Nanobody variants against a MarR family transcriptional regulator

The target is a DNA-binding MarR family transcriptional regulator from the Terrabacteria group.

Target sequence: MTTSKRRRIPTRRELDIWRGHIETYDILRNRVETRLHRDSQLSTGDYRVLLALSEAEDHTLRSSTLAAHIEWERSRLSGHLGRMEKRGLVRREPCAEDARGSQVVLTEEGARAFHASTVPHLQAIKEIFVDAFTDEQLDVLGEATTALRAHLGLPPVVPGGKSPRPENRTSEA

Starting nanobody, numbered sequentially along the chain: QLQLVESGGGLVQAGGSMRLSCAASRNVIHRLVGWHRQAPGKQRELVAKIILDITDYADSVKGRFTISRDNTKNTVYLQMNSLKVEDTAVYYCAAIQPFFPRSYWGQGTQVTVSS

Backbone model:
């Protein structure tokens, strides 16, 4: 019995599925980012910084801690924070304990902008992605995603159990 | 690191009430926080969710369950009224954000409704 696991390279059908997935994901990501910018004047990078700060004690993080939280290179974060600071979303201050370090503080304007972005961002995700599918299709997509994550050695999205399966629930899509 | 700890489960008679608590280790107001349940032999299902002041419920619990939040304690609650035997399950709290890939889950709390 020949299966895909025995072959060295993908079939034409498998490549078509792969290409469809990658191309559609790129478009999806771009549309969600475009909506975030249109609706809230935030980039995805702005959103990640603002979320991390909003959850931090006193809305403040050392720049190195912030870089680690959002998984950015420190130089990339430094440039991005400069642009956010010019827009009044954050403020940078020298660290009292470390003259070479800085800390990043969420401003009141940054907090208001981030708070106002939350519902429009979720609506965009629903409209662009969730609404395209039936509940059954979302379940299949969840199962496929789980299989791929396991193959790549990534933790499951839904820990400790099987993917949720709809019986008669009302869909959010 | 975000940690979630559920509490408040136990044994309750049908028609009774119970409140579950999900204590978060930090502010989760801007995350989608949900209560899920898994009965023996069944798939885990979403019961209720909250982000900011927006709530939504599964049809099977609408009118009986209320999700709420106390931001001063970083705690999300599930008030369960008019409990039925079919509400018997392990209840889990989860916090999700679309652009952070990690979902955070509690260990679960058992709710048993006797008739």
């Amino acid at each position: 019995m020949t299966t895909s696991k025995r072959r060295r390279i993908p079939t034409r059908r498998e490549l078509d599925i792969w290409r469809g997935h990658i191309e559609t994901y790129d478009i999806l990501r771009n549309r969600v980012e475009t909506r975030l910018h249109r609706d809230s004047q935030l980039s995805t990078g702005d959103y990640r910084v603002l979320l991390a700060l909003s959850e931090a004690e006193d809305h403040t993080l050392r720049s190195s801690t912030l870089a680690a939280h959002i998984e950015w290179e420190r130089s990339r974060l430094s440039g991005h924070l400069g642009r956010m600071e010019k827009r009044g979303l954050v403020r940078r201050e020298p660290c009292a304990e470390d003259a070479r370090g800085s800390q990043v503080v969420l401003t009141e304007e940054g907090a208001r902008a981030f708070h106002a972005s939350t519902v429009p961002h979720l609506q965009a995700i629903k409209e662009i992605f969730v609404d395209a599918f039936t509940d059954e299709q979302l379940d299949v997509l969840g199962e496929a995603t789980t299989a791929l994550r396991a193959h790549l050695g990534l933790p499951p999205v839904v820990p400790g159990g099987k993917s949720p399966r709809p019986e008669n629930r009302t869909s959010e899509a | 690191q975000l940690q979630l700890v559920e509490s408040g489960g136990g044994l309750v008679q049908a028609g009774g009430s119970m409140r579950l608590s999900c204590a978060a280790s930090r502010n989760v107001i801007h995350r989608l926080v949900g209560w899920h349940r898994q009965a023996p032999g069944k798939q885990r299902e979403l019961v209720a969710k909250i982000i900011l002041d927006i709530t939504d419920y599964a049809d099977s619990v609408k009118g009986r369950f209320t999700i709420s939040r106390d931001n001063t304690k970083n705690t999300v609650y599930l008030q369960m009224n008019s409990l039925k035997v079919e509400d018997t399950a392990v209840y889990y709290c989860a916090a999700i954000q679309p652009f952070f890939p990690r979902s955070y889950w509690g260990q679960g709390t058992q709710v048993t409704v006797s008739s």

Every structure and effect described here comes from a computed prediction of the interface, not from measurement.

1. The replacement R31→Y, in the nanobody's CDR1, is predicted to bind far worse. In the starting design, R31 lies against the target's E55 and forms a salt bridge with it. Tyrosine has no positive charge to offer that carboxylate, a likely reason for the loss, although the variant cannot be placed reliably enough to inspect its contacts. The starting design remains the baseline.

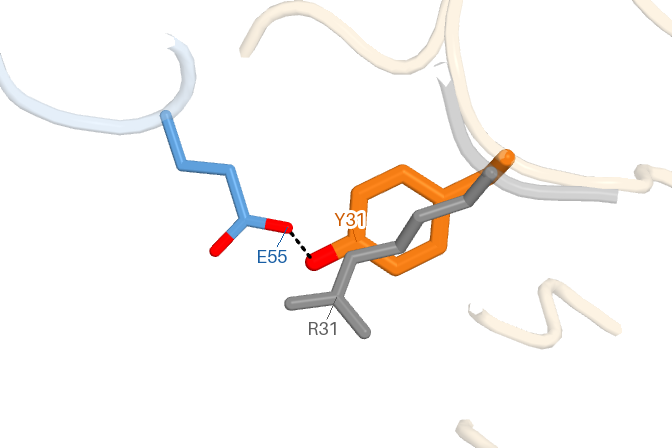
R31→Y beside target E55, with the old side chain in gray, the new one in orange and the target in blue. The close-ups each come from a single predicted structure, whose polar contacts are dashed; the discussion ignores those that don't recur across predictions.

2. With L52→F in CDR2, predicted affinity increases. Leucine rests on H115 and T118 of a target helix, and phenylalanine keeps both while also reaching V119. The broader ring probably buries more of this helical face without adding a polar group that needs a partner. This variant becomes the baseline.

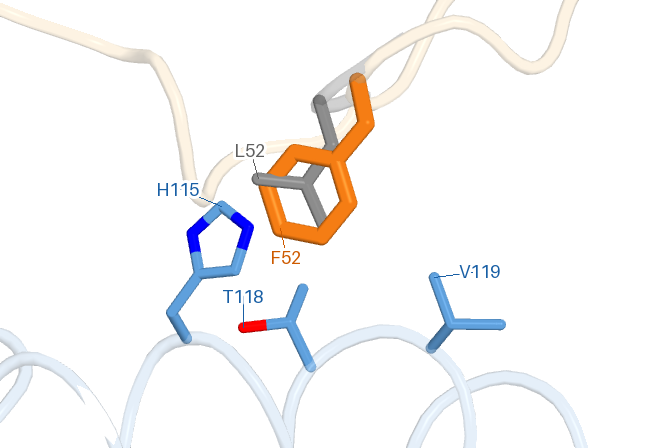
L52→F with target residues H115, T118 and V119.

3. Making N27→S and H30→Q together in CDR1 gives a large predicted loss. In the baseline, N27 hydrogen-bonds to the backbone of target S54, while H30 sits against target F114 and hydrogen-bonds to H115. Serine may be too short for the first job, and glutamine lacks the ring for the second. The variant has no trustworthy modelled position, however, and the two effects cannot be separated. Neither replacement is kept.

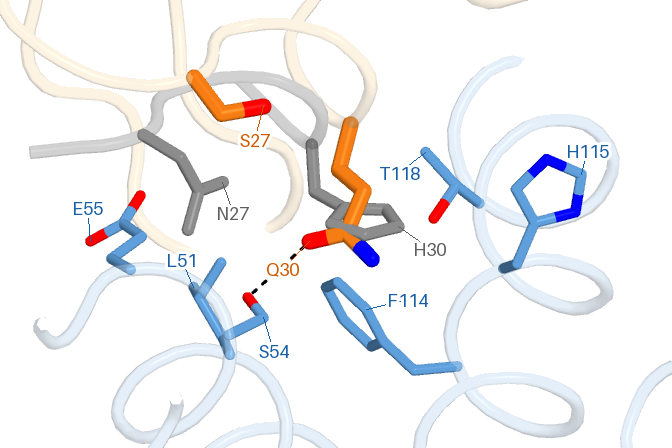
N27→S and H30→Q, with target residues including S54, F114 and H115.

4. The modelled interface improves when CDR3 takes both Q97→A and F99→L. Q97 had hydrogen-bonded to target Y47 and leaned on Y47 and L51, whereas alanine only grazes L51. Leucine at 99 keeps the phenylalanine's contacts with target T44, Y47 and H121 but not V32. The nanobody also moves, and its R26 loses a salt bridge to target E55. These losses do not explain a gain; perhaps smaller side chains let the loop settle more comfortably. Neither replacement can be credited alone, and both enter the baseline.

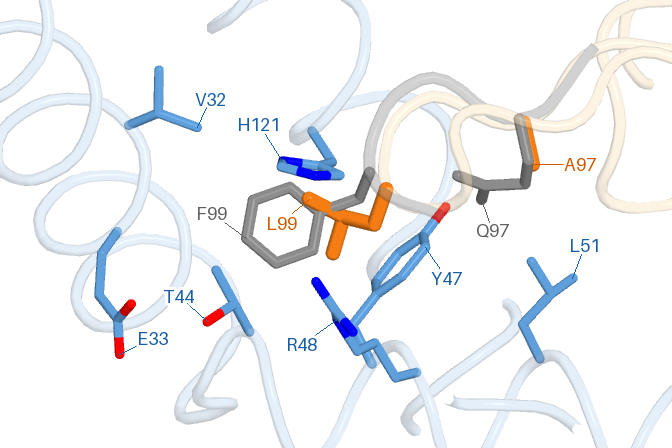
Q97→A and F99→L among target residues including V32, T44, Y47, L51 and H121.

5. The CDR1 variant H30→N is expected to be a weaker binder. Histidine contacts target F114 and H115 and hydrogen-bonds to the latter. Asparagine stays against F114 but bonds to T118 instead, and the nanobody's F100 loses contact with target R48. The new hydrogen bond apparently does not make up for the ring's fit against H115, so H30 stays.

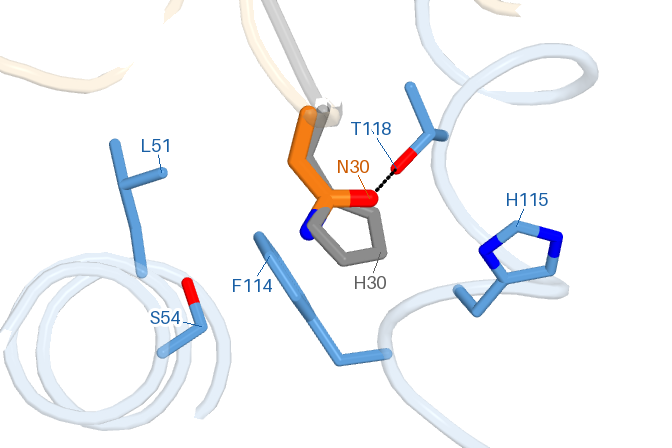
H30→N with target residues including F114, H115 and T118.

6. Predicted affinity is essentially unchanged by F100→Y in CDR3. Phenylalanine touches target R48, L51 and I70, while tyrosine retains only R48. The contacts do not show why this costs so little, though either aromatic ring may fill the space adequately. The baseline keeps F100.

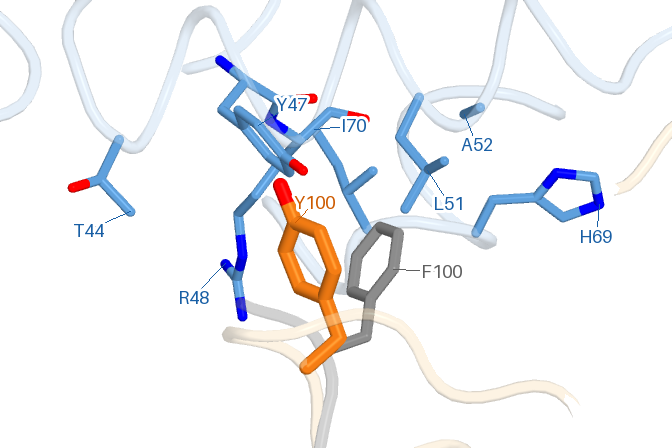
F100→Y with target residues including R48, L51 and I70.

7. I51→A in CDR2 makes the modelled interface deteriorate sharply. Isoleucine fits against target T118 and L122, a helical turn apart, whereas alanine just brushes V119 and L122. The nanobody also loses the hydrogen bond from H30 to target H115 and the contact from F100 to target R48. The branched hydrophobic side chain probably both covers the helix and steadies other contacts. I51 is retained.

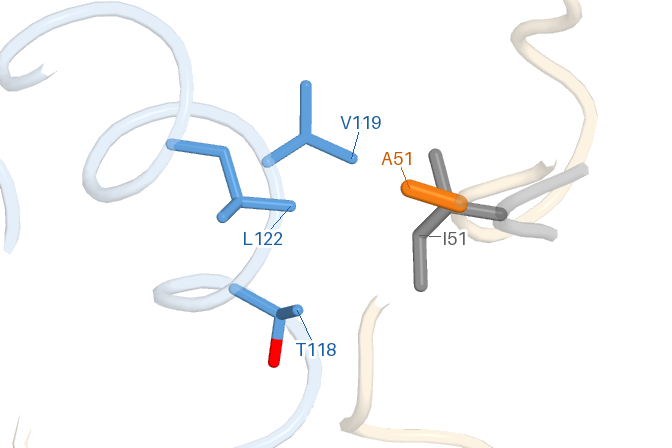
I51→A beside target T118, V119 and L122.

8. Combining H30→L in CDR1 with L99→S in CDR3 is predicted to make binding much worse. Leucine at 30 still meets target F114 but gives up both the packing and the hydrogen bond with H115. Serine at 99 keeps target Y47, loses T44 and trades packing against H121 for a hydrogen bond, and the nanobody changes position. Either the missing histidine or the short serine could be responsible, and both replacements are dropped.

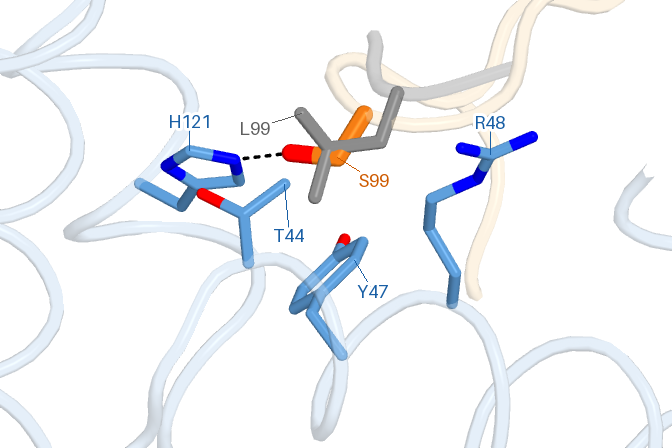
L99→S with target T44, Y47, R48 and H121.

9. A predicted gain follows from L99→Q in CDR3. Glutamine preserves leucine's contacts with target T44, Y47 and H121 and adds a backbone hydrogen bond with target R48. Elsewhere, the nanobody's R31 now meets target L51 and its Q43 meets K162 and S163, although F100 leaves R48. The site seems to suit a side chain long enough to pack but polar at its tip, which is reasonable among threonine, tyrosine and histidine. Q99 joins the baseline.

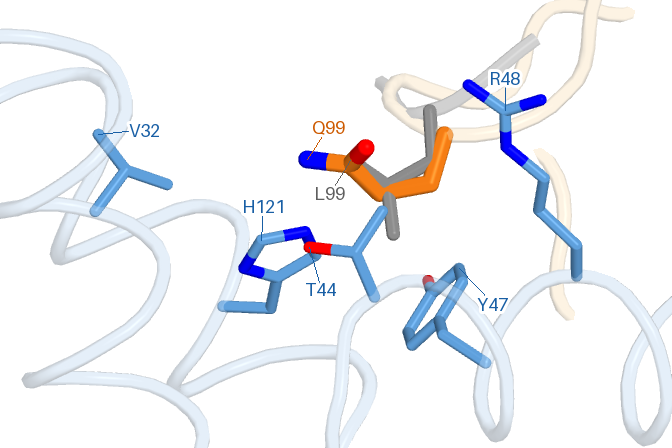
L99→Q with target V32, T44, Y47, R48 and H121.

10. Predicted affinity decreases steeply with V28→N in CDR1. Valine makes only glancing contact with target E55, and the variant yields no dependable binding arrangement, so direct contacts do not explain the result. Valine may support the shape of CDR1 in a way that polar asparagine cannot. The baseline is unchanged.

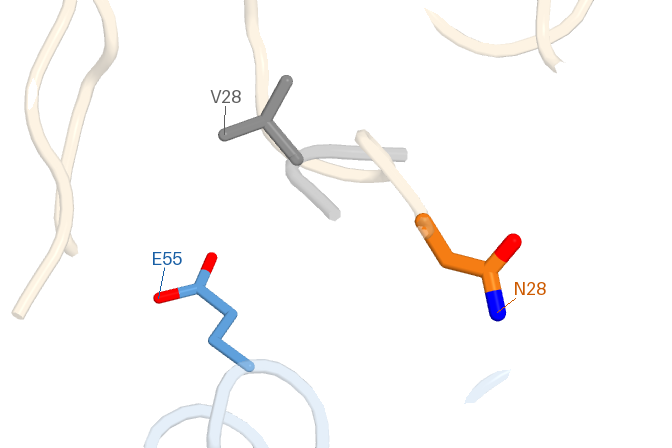
V28→N near target E55, with the variant laid onto the baseline's pose.

11. R31→N in CDR1 produces a large predicted loss. Arginine lies along target L51 and E55 and pairs with the E55 charge, while asparagine offers only a hydrogen bond to E55. The nanobody shifts, and although its H30 gains target T118, it loses the Q43 contact with target K162 and the hydrogen bonds from R44 to target P159 and Q99 to target R48. Taken with the tyrosine variant, this suggests that the site needs arginine's charge and reach, beyond a mere ability to hydrogen-bond. R31 stays.

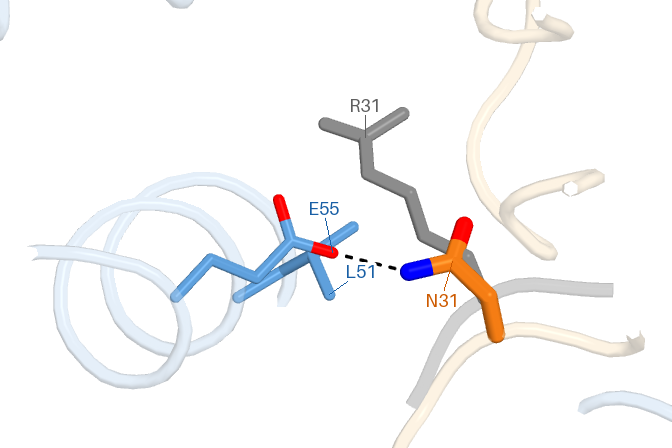
R31→N beside target L51 and E55.

12. With A97→I in CDR3, the nanobody is expected to be a much weaker binder. Isoleucine presses on target Y47 and L51, where alanine hardly reached L51, and the nanobody repositions. Its N27 gains a hydrogen bond to the target's S54 backbone and F100 regains R48, but R31 leaves L51, Q43 leaves S163 and Q99 loses its bond to R48. Branched bulk here probably pushes the loop out of its preferred seat, so closer local packing can cost the interface as a whole. Alanine is kept.

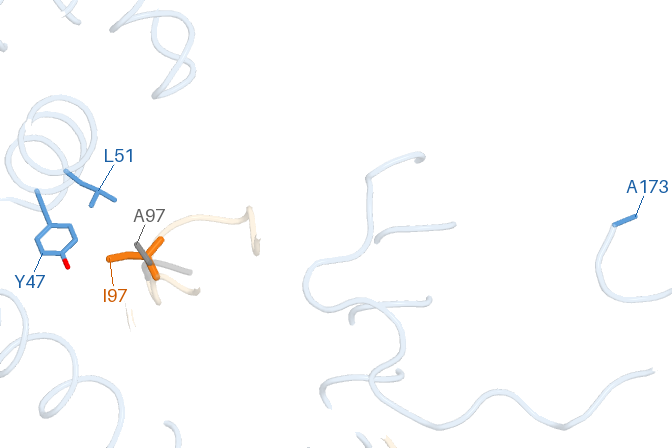
A97→I with target Y47, L51 and A173.

13. The modelled interface deteriorates with P101→Y in CDR3. Proline nestles against target I70 and E71, whereas tyrosine finds no consistent partner. In the altered pose the nanobody's F100 meets target R48, but its R31, Q43 and Q99 lose their respective links to target L51, S163 and R48. Proline's compact ring and restricted backbone may hold this part of the loop in place. The replacement is not carried forward.

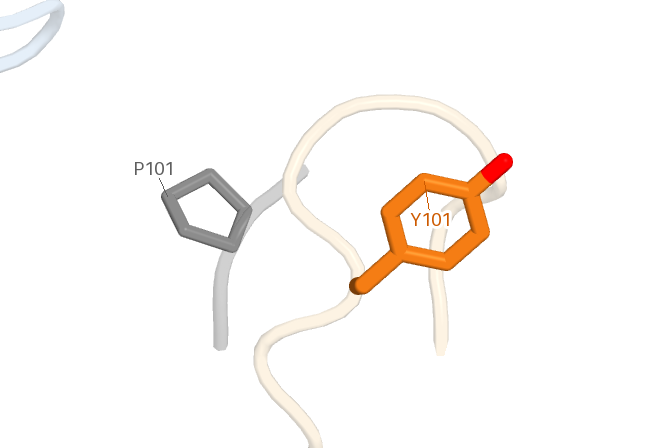
P101→Y, with the baseline nanobody laid onto the variant's pose.

14. P101→W, at the same CDR3 position, is predicted to bind worse. Tryptophan gives up proline's contacts with target I70 and E71 and makes no lasting ones of its own. The nanobody again moves and loses the same links from R31, Q43 and Q99. A larger aromatic surface appears to be no substitute for proline's geometry, and P101 remains.

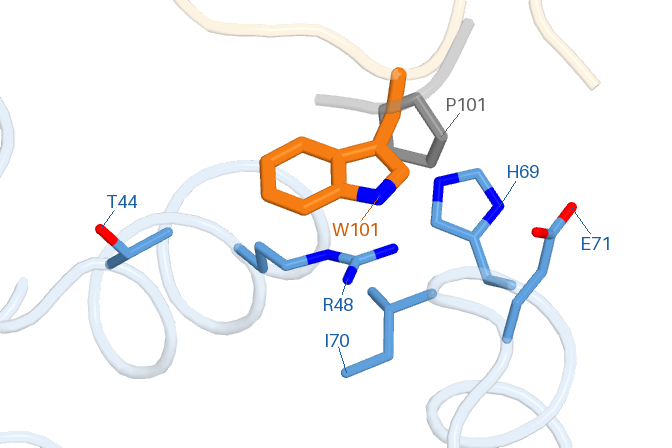
P101→W with target residues including H69, I70 and E71.

15. K49→Y in CDR2 leaves predicted binding about where it was. Neither side chain engages the target consistently. The nanobody's L32 and F100 gain contacts with target L122 and R48, while Q43 leaves target S163, Q99 loses its bond to R48 and R102 loses a salt bridge to E71. These indirect changes may roughly cancel. The baseline keeps lysine.

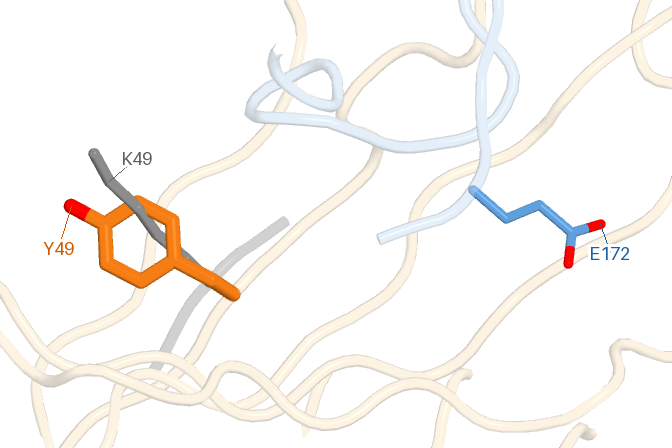
K49→Y with target E172.

16. Predicted affinity decreases with P101→L in CDR3. Unlike the aromatic replacements, leucine does reach the target, keeping I70 and exchanging E71 for L51. The nanobody nevertheless shifts: its N27 bonds to the target's S54 backbone and F100 meets R48, but R31, Q43 and Q99 lose contact with target L51, S163 and T44, respectively. Every replacement tried at 101 moves the pose, which points to a role for proline in shaping the loop. Proline is retained.

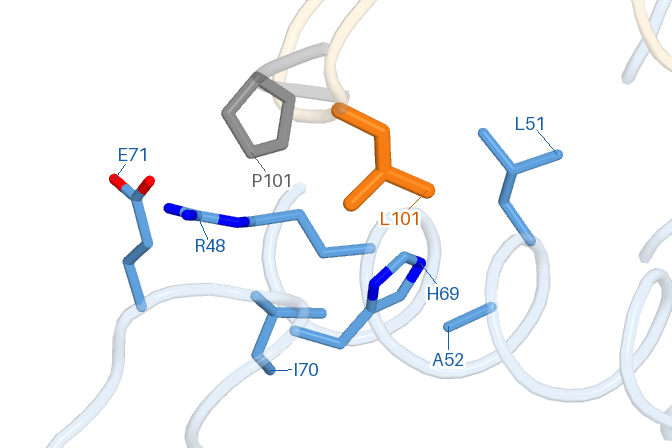
P101→L with target residues including L51, I70 and E71.

The best design overall is variant 9, which carries L52→F, Q97→A and F99→Q relative to the starting nanobody and is predicted to bind far better than it.

Final sequence: QLQLVESGGGLVQAGGSMRLSCAASRNVIHRLVGWHRQAPGKQRELVAKIIFDITDYADSVKGRFTISRDNTKNTVYLQMNSLKVEDTAVYYCAAIAPQFPRSYWGQGTQVTVSS

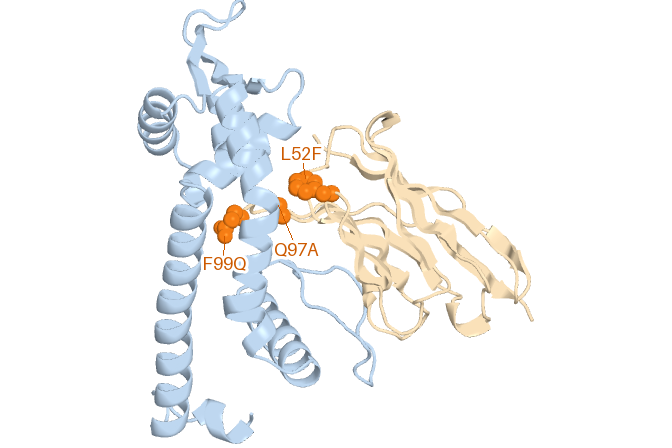
The whole final complex, with the target in pale blue, the nanobody in pale orange and the side chains that differ from the start as orange spheres.

The predictions favor a binder that covers the target's helical face from F114 to L122 with histidine at 30, a substantial hydrophobic side chain such as isoleucine at 51, and phenylalanine over leucine at 52. They also favor arginine at 31, paired with target E55. In CDR3, the preferred combination is a small residue at 97, glutamine at 99 against target T44, Y47 and H121, either phenylalanine or tyrosine at 100, and proline at 101 beside target I70 and E71. The nanobody's R44, P98, R102 and W105 also contribute modelled contacts, but were not varied.

The same predictions argue against removing the charge at binder position 31, trimming 51 to alanine, putting branched bulk at 97, or exchanging H30 or P101. V28 is also best left alone despite its slight contact with the target, since the shape of the loops appears to matter alongside the contacts they make.